Nanobody swaps against a Gilvibacter DUF192 protein

The target is a DUF192 domain-containing protein from Gilvibacter, and the binder is a 122-residue nanobody.

Target sequence: MRRIIYCGFTLALLLSSCKDTSDANKSVTTTEISFTKEGDLTIVKPDSIGSIQIDIEVADNDYERQTGLMYRNSMEEKQGMLFIMDEERQQAFYMKNTRFPLDIIYVGSDQKVVSIQKNAQPLNTSSLPSGAPAKYVLELNGGLTDKWNIKPGDSLSWQIQ

Starting nanobody: DVQLVESGGGSVQAGGSLRLSCAASGRTSSLFEMAWFRQAPGKEREFVVAIKLDDGITSYADSVKGRFTISVDNAKDTVYLQMNSLKPEDTAVYYCAAAEETYGRIFSYKYWGLGTQVTVSS

Folding the sequences together gives this model.
Amino acid sequence: MRRIIYCGFTLALLLSSCKDTSDANKSVTTTEISFTKEGDLTIVKPDSIGSIQIDIEVADNDYERQTGLMYRNSMEEKQGMLFIMDEERQQAFYMKNTRFPLDIIYVGSDQKVVSIQKNAQPLNTSSLPSGAPAKYVLELNGGLTDKWNIKPGDSLSWQIQ
Amino acid sequence: DVQLVESGGGSVQAGGSLRLSCAASGRTSSLFEMAWFRQAPGKEREFVVAIKLDDGITSYADSVKGRFTISVDNAKDTVYLQMNSLKPEDTAVYYCAAAEETYGRIFSYKYWGLGTQVTVSS
């Protein structure tokens, strides 16, 4: 027997049962926030060998920066999010409401990598500081900075569509 | 609109202890996290420890784990850094820093004290 009441009056203490939550596989197959490409980003090695090109979303206002990749379930390997901060300062992120591992790349105003917080774990609220002033932040899937050998001193360049 | 004042720095022999204090004043109700950084001569300023003021969650740099302890007295808006088993490499100016509450994923350490010198001799 399914939900008996749908929009009850005060007996809506069964209100949680007005919804068809017990049959979610039919009407609601996905509620995921999808990636929306807003630019291209290239990670440039000093010797130009192994340059990596990715698609980016851009967070450049307070709401977008604070939200970031929260509530998302996944991201493709060649996708990332570029944060453009208002000021070059010591920054700190954490993994509040973030459901998959990230590498967090802190970048100076000269567009060079200054530090990397590797493999930040989902939902972890410990502070992940930049260690040095950062103007930009690039978030990738966890493990990619090792896979792609991204290090302090590497450069970023991007074009926003 | 927030002022941070460090105290408790000084000289001590290796193996010794010091306790630093950081008093926050002004519009402190917006503060979410307080932290200690340190800077040795000729080096970049580095993270030491942070504490979230709402739930007390702490984060320590690996170099100080087990030797340093951060605590907070919210009634005074003061954080303390107990530094035990001090080593010469702990010699630095220690800076208190604070970040304001945000609704999302980001802090910026917006407020900084002027620092207090810690010197550890062999």

The site centres on target Q90 to Y94, a short strand and its flanking residues. Around it lie the target's hydrophobic M70, F83, M85 and V137, and loops carrying Q66, K96 and T125 to P129. All structures and binding outcomes here are computed, and none is measured.

Numbering runs sequentially along each chain and follows no antibody scheme. Each candidate carries one or more nanobody swaps and is compared with the template, the best design so far.

1. S59T changes a CDR2 serine that hydrogen-bonds to the backbone of target S127. Predicted affinity, set against the template, comes out even. Threonine keeps the bond and adds contact with target P129, while binder Y109 loses its bond to target S127. Either small hydroxyl side chain seems adequate, and serine stays.

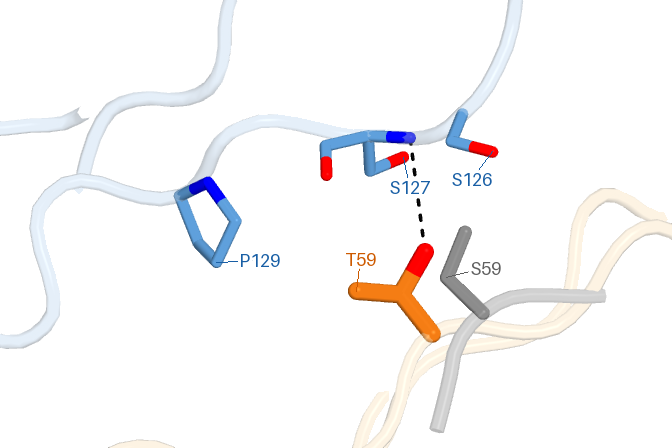
S59T near target S126, S127 and P129, with the old side chain gray, the new one orange and target residues blue. These views use one predicted model apiece and draw its polar contacts as dashes; the text follows the consensus of the predictions, so the two can differ.

2. I57T replaces a CDR2 isoleucine that only grazes target T125 and S126. The swap is a predicted gain for binding and enters the template. Threonine is just as peripheral, so its own contacts do not explain the result. The effect may be indirect: binder K52 gains a hydrogen bond to target S127 and binder R105 settles against target F93 and Y94, although CDR3 loses backbone bonds to target Q66.

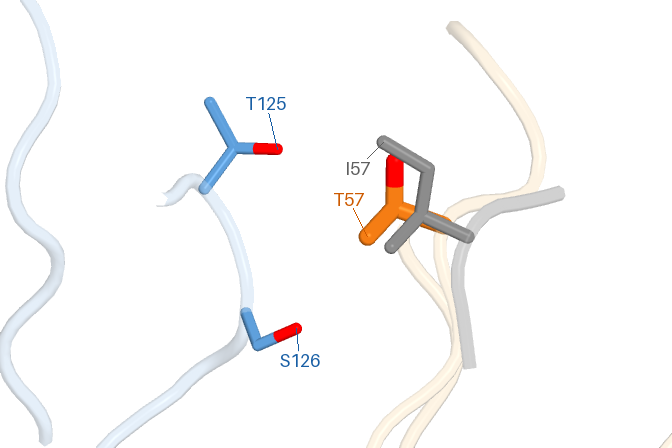
I57T beside target T125 and S126.

3. F107P alters a CDR3 residue that pairs backbone to backbone with target A92 and rests against A92 and Y94. The variant is expected to be less able to bind and is dropped. Proline touches target A92, F93 and Y94, but the backbone bond disappears and the pose shifts. Proline has no amide hydrogen to donate, which probably makes it a poor partner for this strand.

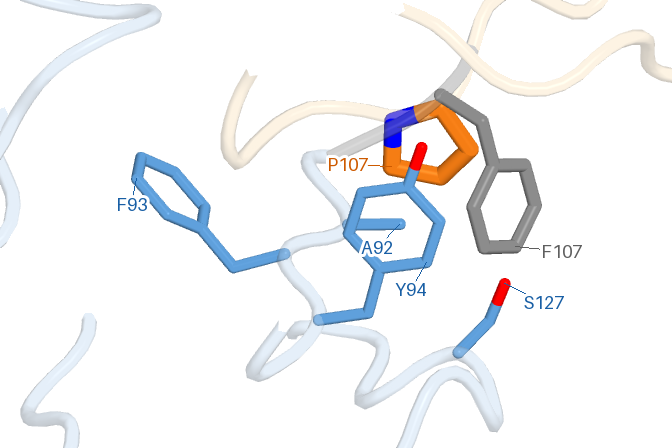
F107P with target A92, F93, Y94 and S127, the old binder laid onto the new pose.

4. T58I changes a CDR2 threonine in marginal contact with target S126. Modelled affinity stays put, and the template is unchanged. Isoleucine also only brushes that serine, and binder I106 loses contact with target V137. The added hydrophobic surface apparently finds little to cover.

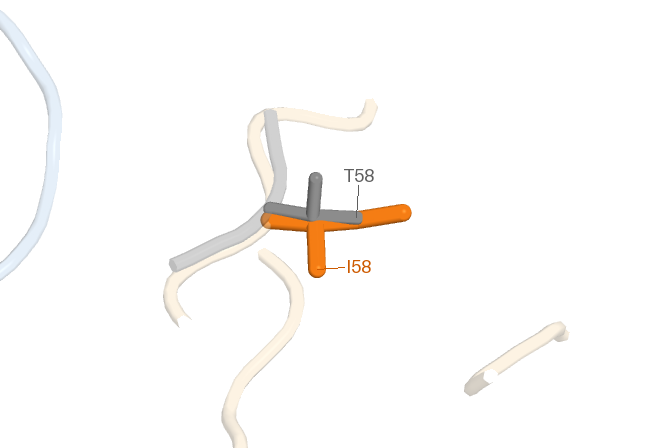
T58I, with no target residue close enough to be drawn.

5. Next is K52I, at a CDR2 lysine that lies against target Y94 and hydrogen-bonds to target S127 and the T125 backbone. It hurts predicted binding badly, so lysine stays. Isoleucine scarcely reaches target T125 and S126. A shorter side chain with no hydrogen-bond donor presumably cannot hold this polar loop, and a new salt bridge from binder E101 to target K96 does not make up the loss.

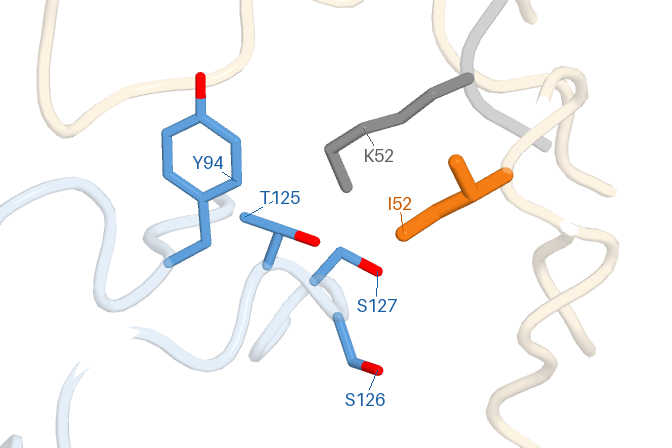
K52I with target Y94, T125, S126 and S127.

6. R105G removes a CDR3 side chain that contacts target M70, F93, Y94 and K96, hydrogen-bonds to T98 and forms a salt bridge with E139. The modelled complex seems more tightly bound, and the swap is carried forward. Glycine keeps only the backbone pairing with target Y94, but binder G104 gains a backbone bond to target Q66 and binder F107 now meets target F93. Arginine's contacts may have come at a cost in loop fit or desolvation that glycine avoids.

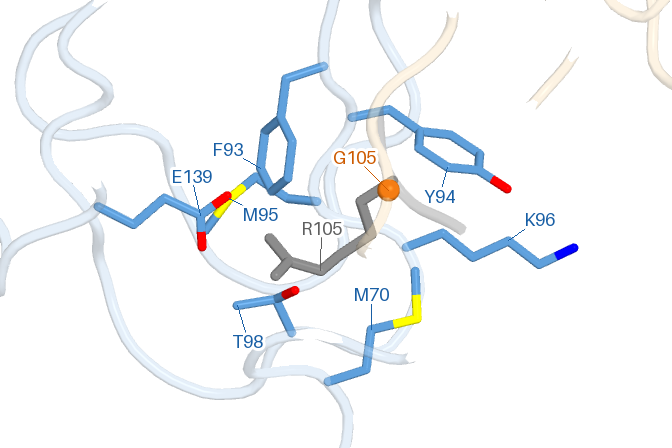
R105G among target M70, F93, Y94, K96, T98 and E139.

7. I106M+F107L changes two CDR3 neighbours. The isoleucine sits against target F83, M85, F93 and V137, and the phenylalanine against target A92, F93, Y94 and S127. Predicted affinity comes out ahead, and both swaps join the template. Methionine keeps the hydrophobic contacts and adds target Q91, while leucine retains target A92 and Y94 and the backbone pairing. Binder E101 also closes on target Y94 and K96, and the binder T58 backbone bonds to target S126. A flexible methionine and a smaller leucine may seat the loop better, but neither can be credited alone.

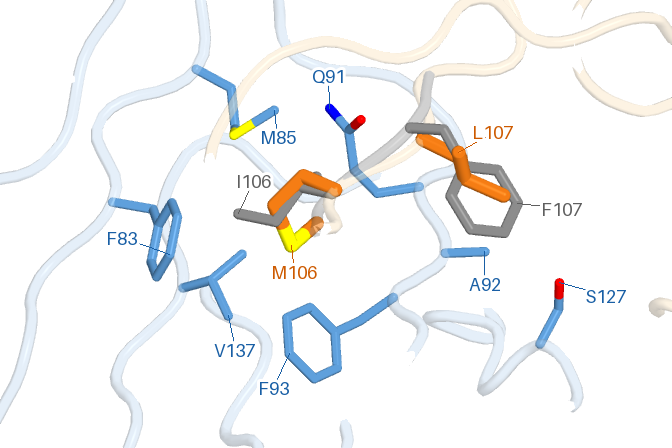
I106M+F107L with target F83, M85, Q91, A92, F93 and V137.

8. E101V replaces a CDR3 glutamate that lies against target Y94 and K96, with a hydrogen bond to the first and a salt bridge to the second. It is a large predicted loss for binding and is set aside. Valine makes no lasting target contact, suggesting that this position needs glutamate's reach and charge.

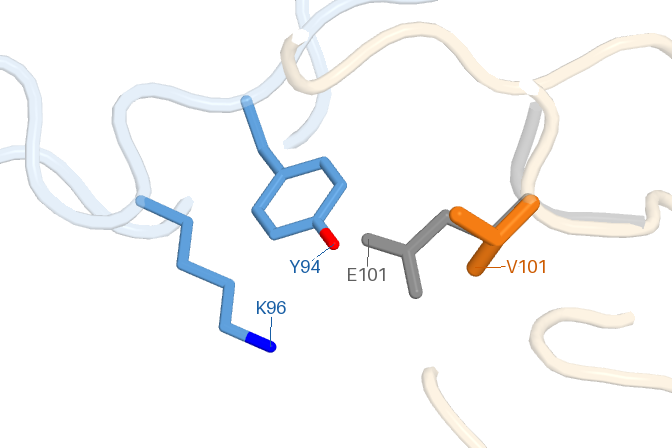
E101V beside target Y94 and K96.

9. S59E+L107I changes the serine bonded to the target S127 backbone and the leucine resting on target A92 and Y94. The pair is predicted to leave the nanobody far less able to bind, and neither swap is kept. Glutamate touches target S126 and S127 without the hydrogen bond, isoleucine preserves leucine's contacts, and binder E101 loses its packing against target K96. The missing bond or a β-branched residue at 107 could be responsible, and this candidate cannot separate them.

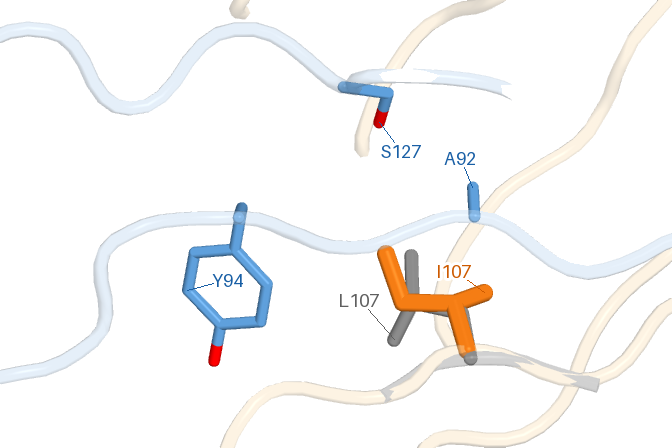
L107I with target A92, Y94 and S127.

10. G105V adds a branched side chain where glycine only pairs with the backbone of target Y94. Affinity is expected to fall sharply, so glycine stays. Valine contacts target Q66, M70 and F93 and adds backbone bonds to Q66, but packing is lost between binder E101 and target K96, and between binder M106 and target Q91. Branching so near the backbone may unsettle the surrounding loop.

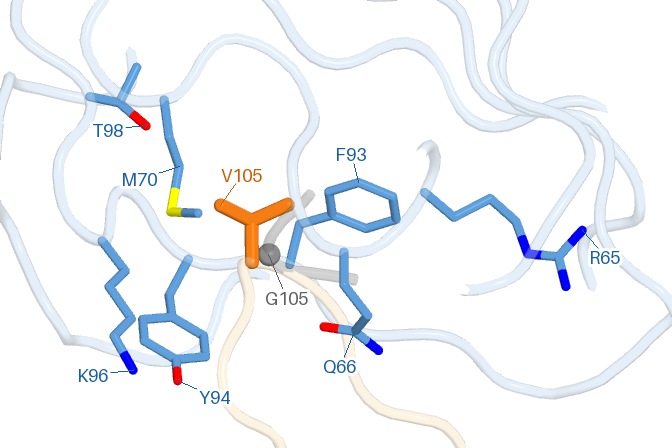
G105V among target Q66, M70, F93, Y94 and K96.

11. Now consider G105N, at the same glycine paired with target Y94. It does not appreciably change predicted binding, and the template keeps glycine. Asparagine fits against target M70, F93, Y94 and K96, hydrogen-bonding to T98 and the Y94 and K96 backbones. Meanwhile binder T58 loses its bond to target S126, and binder E101 its packing against target K96. There seems to be room for a modest polar side chain, with gains and costs roughly cancelling.

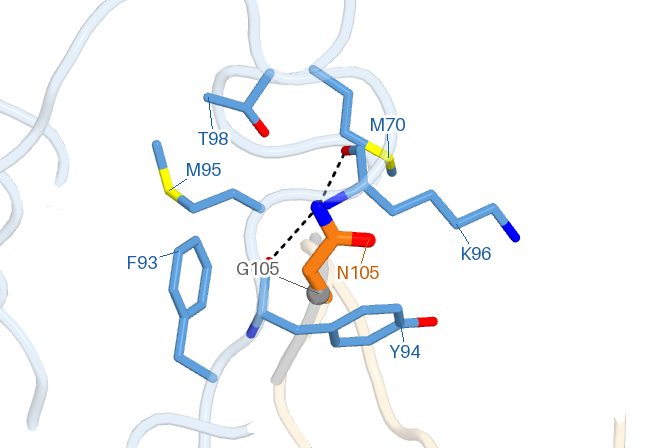
G105N among target M70, F93, Y94, K96 and T98.

12. T57E+G105D puts acids in place of the threonine grazing target T125 and S126 and the glycine paired with target Y94. Computed affinity comes out far behind the template, and the pair is dropped. Glutamate bonds to target T125, while aspartate bonds to target N97 and lies against M70, F93 and Y94. Binder K52 and T58 lose their bonds to target S127 and S126, respectively. Burying an acid where arginine once reached target E139 may be costly, though the disturbance in CDR2 could matter as much.

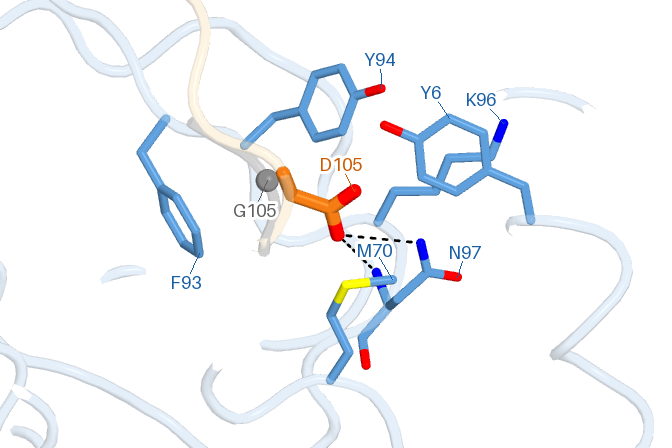
G105D among target M70, F93, Y94, K96 and N97.

13. S59Q lengthens the serine that touches target S127 and bonds to its backbone. It is a predicted loss for binding and is not kept. Glutamine preserves both interactions, but binder K52 loses its hold on target Y94 and S127, and binder Y103 leaves target M85. Since threonine is tolerated here, the longer side chain may be crowding the nearby lysine.

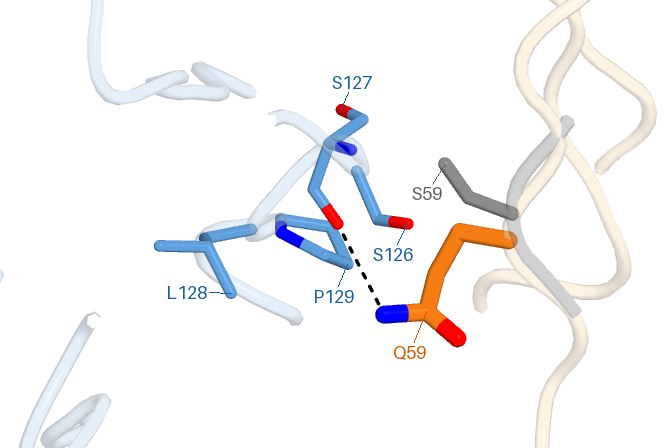
S59Q beside target S126, S127, L128 and P129.

14. F32W+Y109D changes a CDR1 phenylalanine touching target Y94 and a CDR3 tyrosine that lies along target Q90, Q91 and A92, pairing with the Q90 backbone. The variant is predicted to be much less able to bind and is discarded. No reliable binding arrangement emerges, so new contacts cannot be described. Losing the tyrosine ring and enlarging residue 32 are both plausible causes.

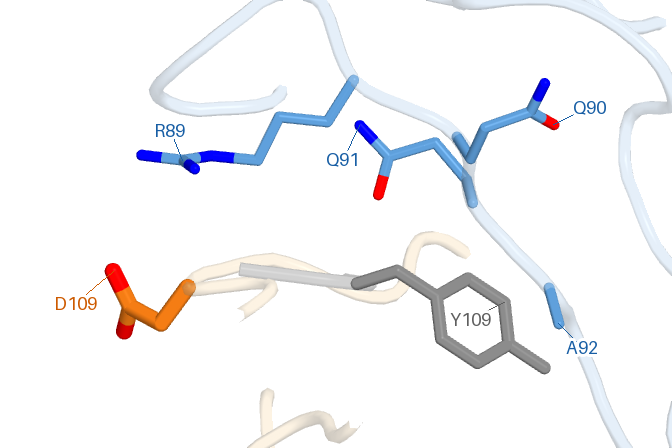
Y109D with target R89, Q90, Q91 and A92, the variant laid onto the earlier design's pose.

15. K52I returns on the current template, where lysine still touches target Y94 and bonds to T125 and S127. Affinity is predicted to decrease steeply, and lysine is retained. Isoleucine only skims target T125, and binder E101 loses packing against target K96. The need for lysine's reach and hydrogen bonds appears to persist after the CDR3 changes.

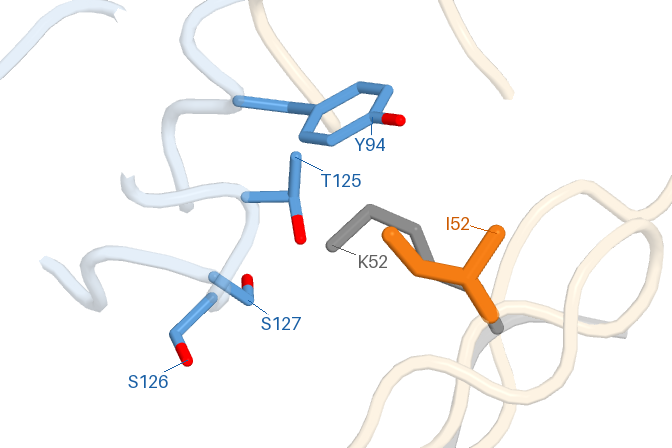
K52I near target Y94, T125, S126 and S127.

16. K52N+G105M replaces that same lysine, which links target Y94, T125 and S127, and the glycine paired with target Y94. The modelled complex seems far more loosely bound, and the template stands. Asparagine hardly reaches target Y94, methionine lies against target M70, F93 and Y94, and binder E101 loses its salt bridge to target K96. The K52I results make the missing lysine a likely contributor, but methionine's share is unknown.

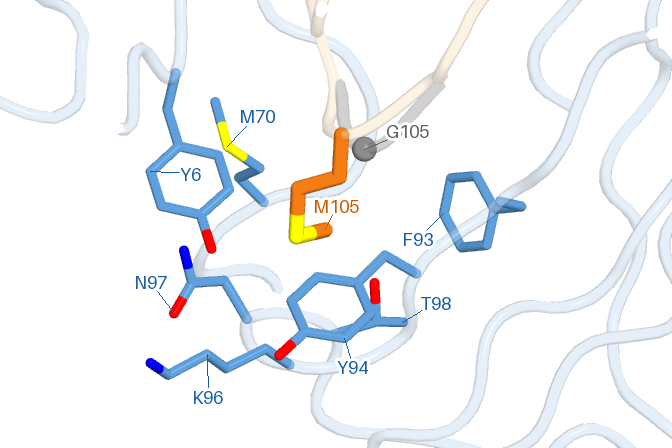
G105M among target M70, F93, Y94, K96 and T98.

The best design overall is candidate 7, carrying I57T+R105G+I106M+F107L. It is predicted to bind far better than the starting nanobody, and its interface is modelled with confidence.

Final nanobody: DVQLVESGGGSVQAGGSLRLSCAASGRTSSLFEMAWFRQAPGKEREFVVAIKLDDGTTSYADSVKGRFTISVDNAKDTVYLQMNSLKPEDTAVYYCAAAEETYGGMLSYKYWGLGTQVTVSS

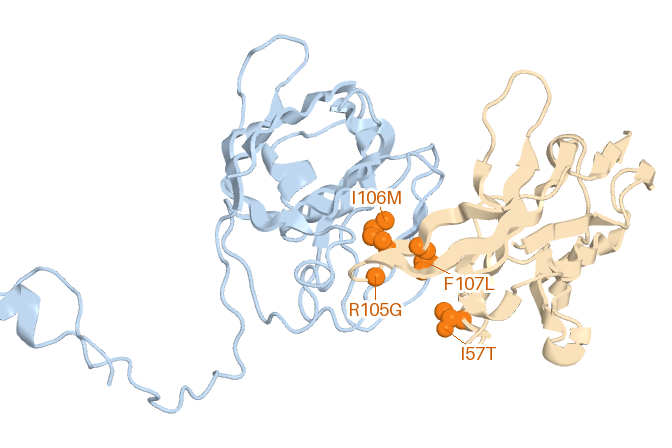
The final complex, with the target pale blue, the binder pale orange and side chains that differ from the start as orange spheres.

Against this target, the predictions favor a CDR3 that runs alongside the central strand, with the backbones of binder 105, 107 and 109 bonded to target Y94, A92 and Q90. They favor glycine at 105, with asparagine tolerated, followed by a hydrophobic pair: M106 against target F83, M85, F93 and V137, and L107 over target A92 and Y94. The binder's aromatic F32, Y103 and Y109 cover the surrounding surface, although none is tested alone.

The favored polar anchors are long, charged side chains: binder K52 reaching target T125 and S127, and binder E101 reaching target Y94 and K96. A small hydroxyl residue suits binder 59, and threonine is preferred to isoleucine at 57. The predictions argue against short hydrophobic replacements for either anchor, proline at 107, valine at 105 and glutamine at 59. New acids at 57, 59, 105 and 109 appear only in losing pairs, so the case against each is less certain. Extra contacts at one position seem to offer little when they loosen the anchors around it.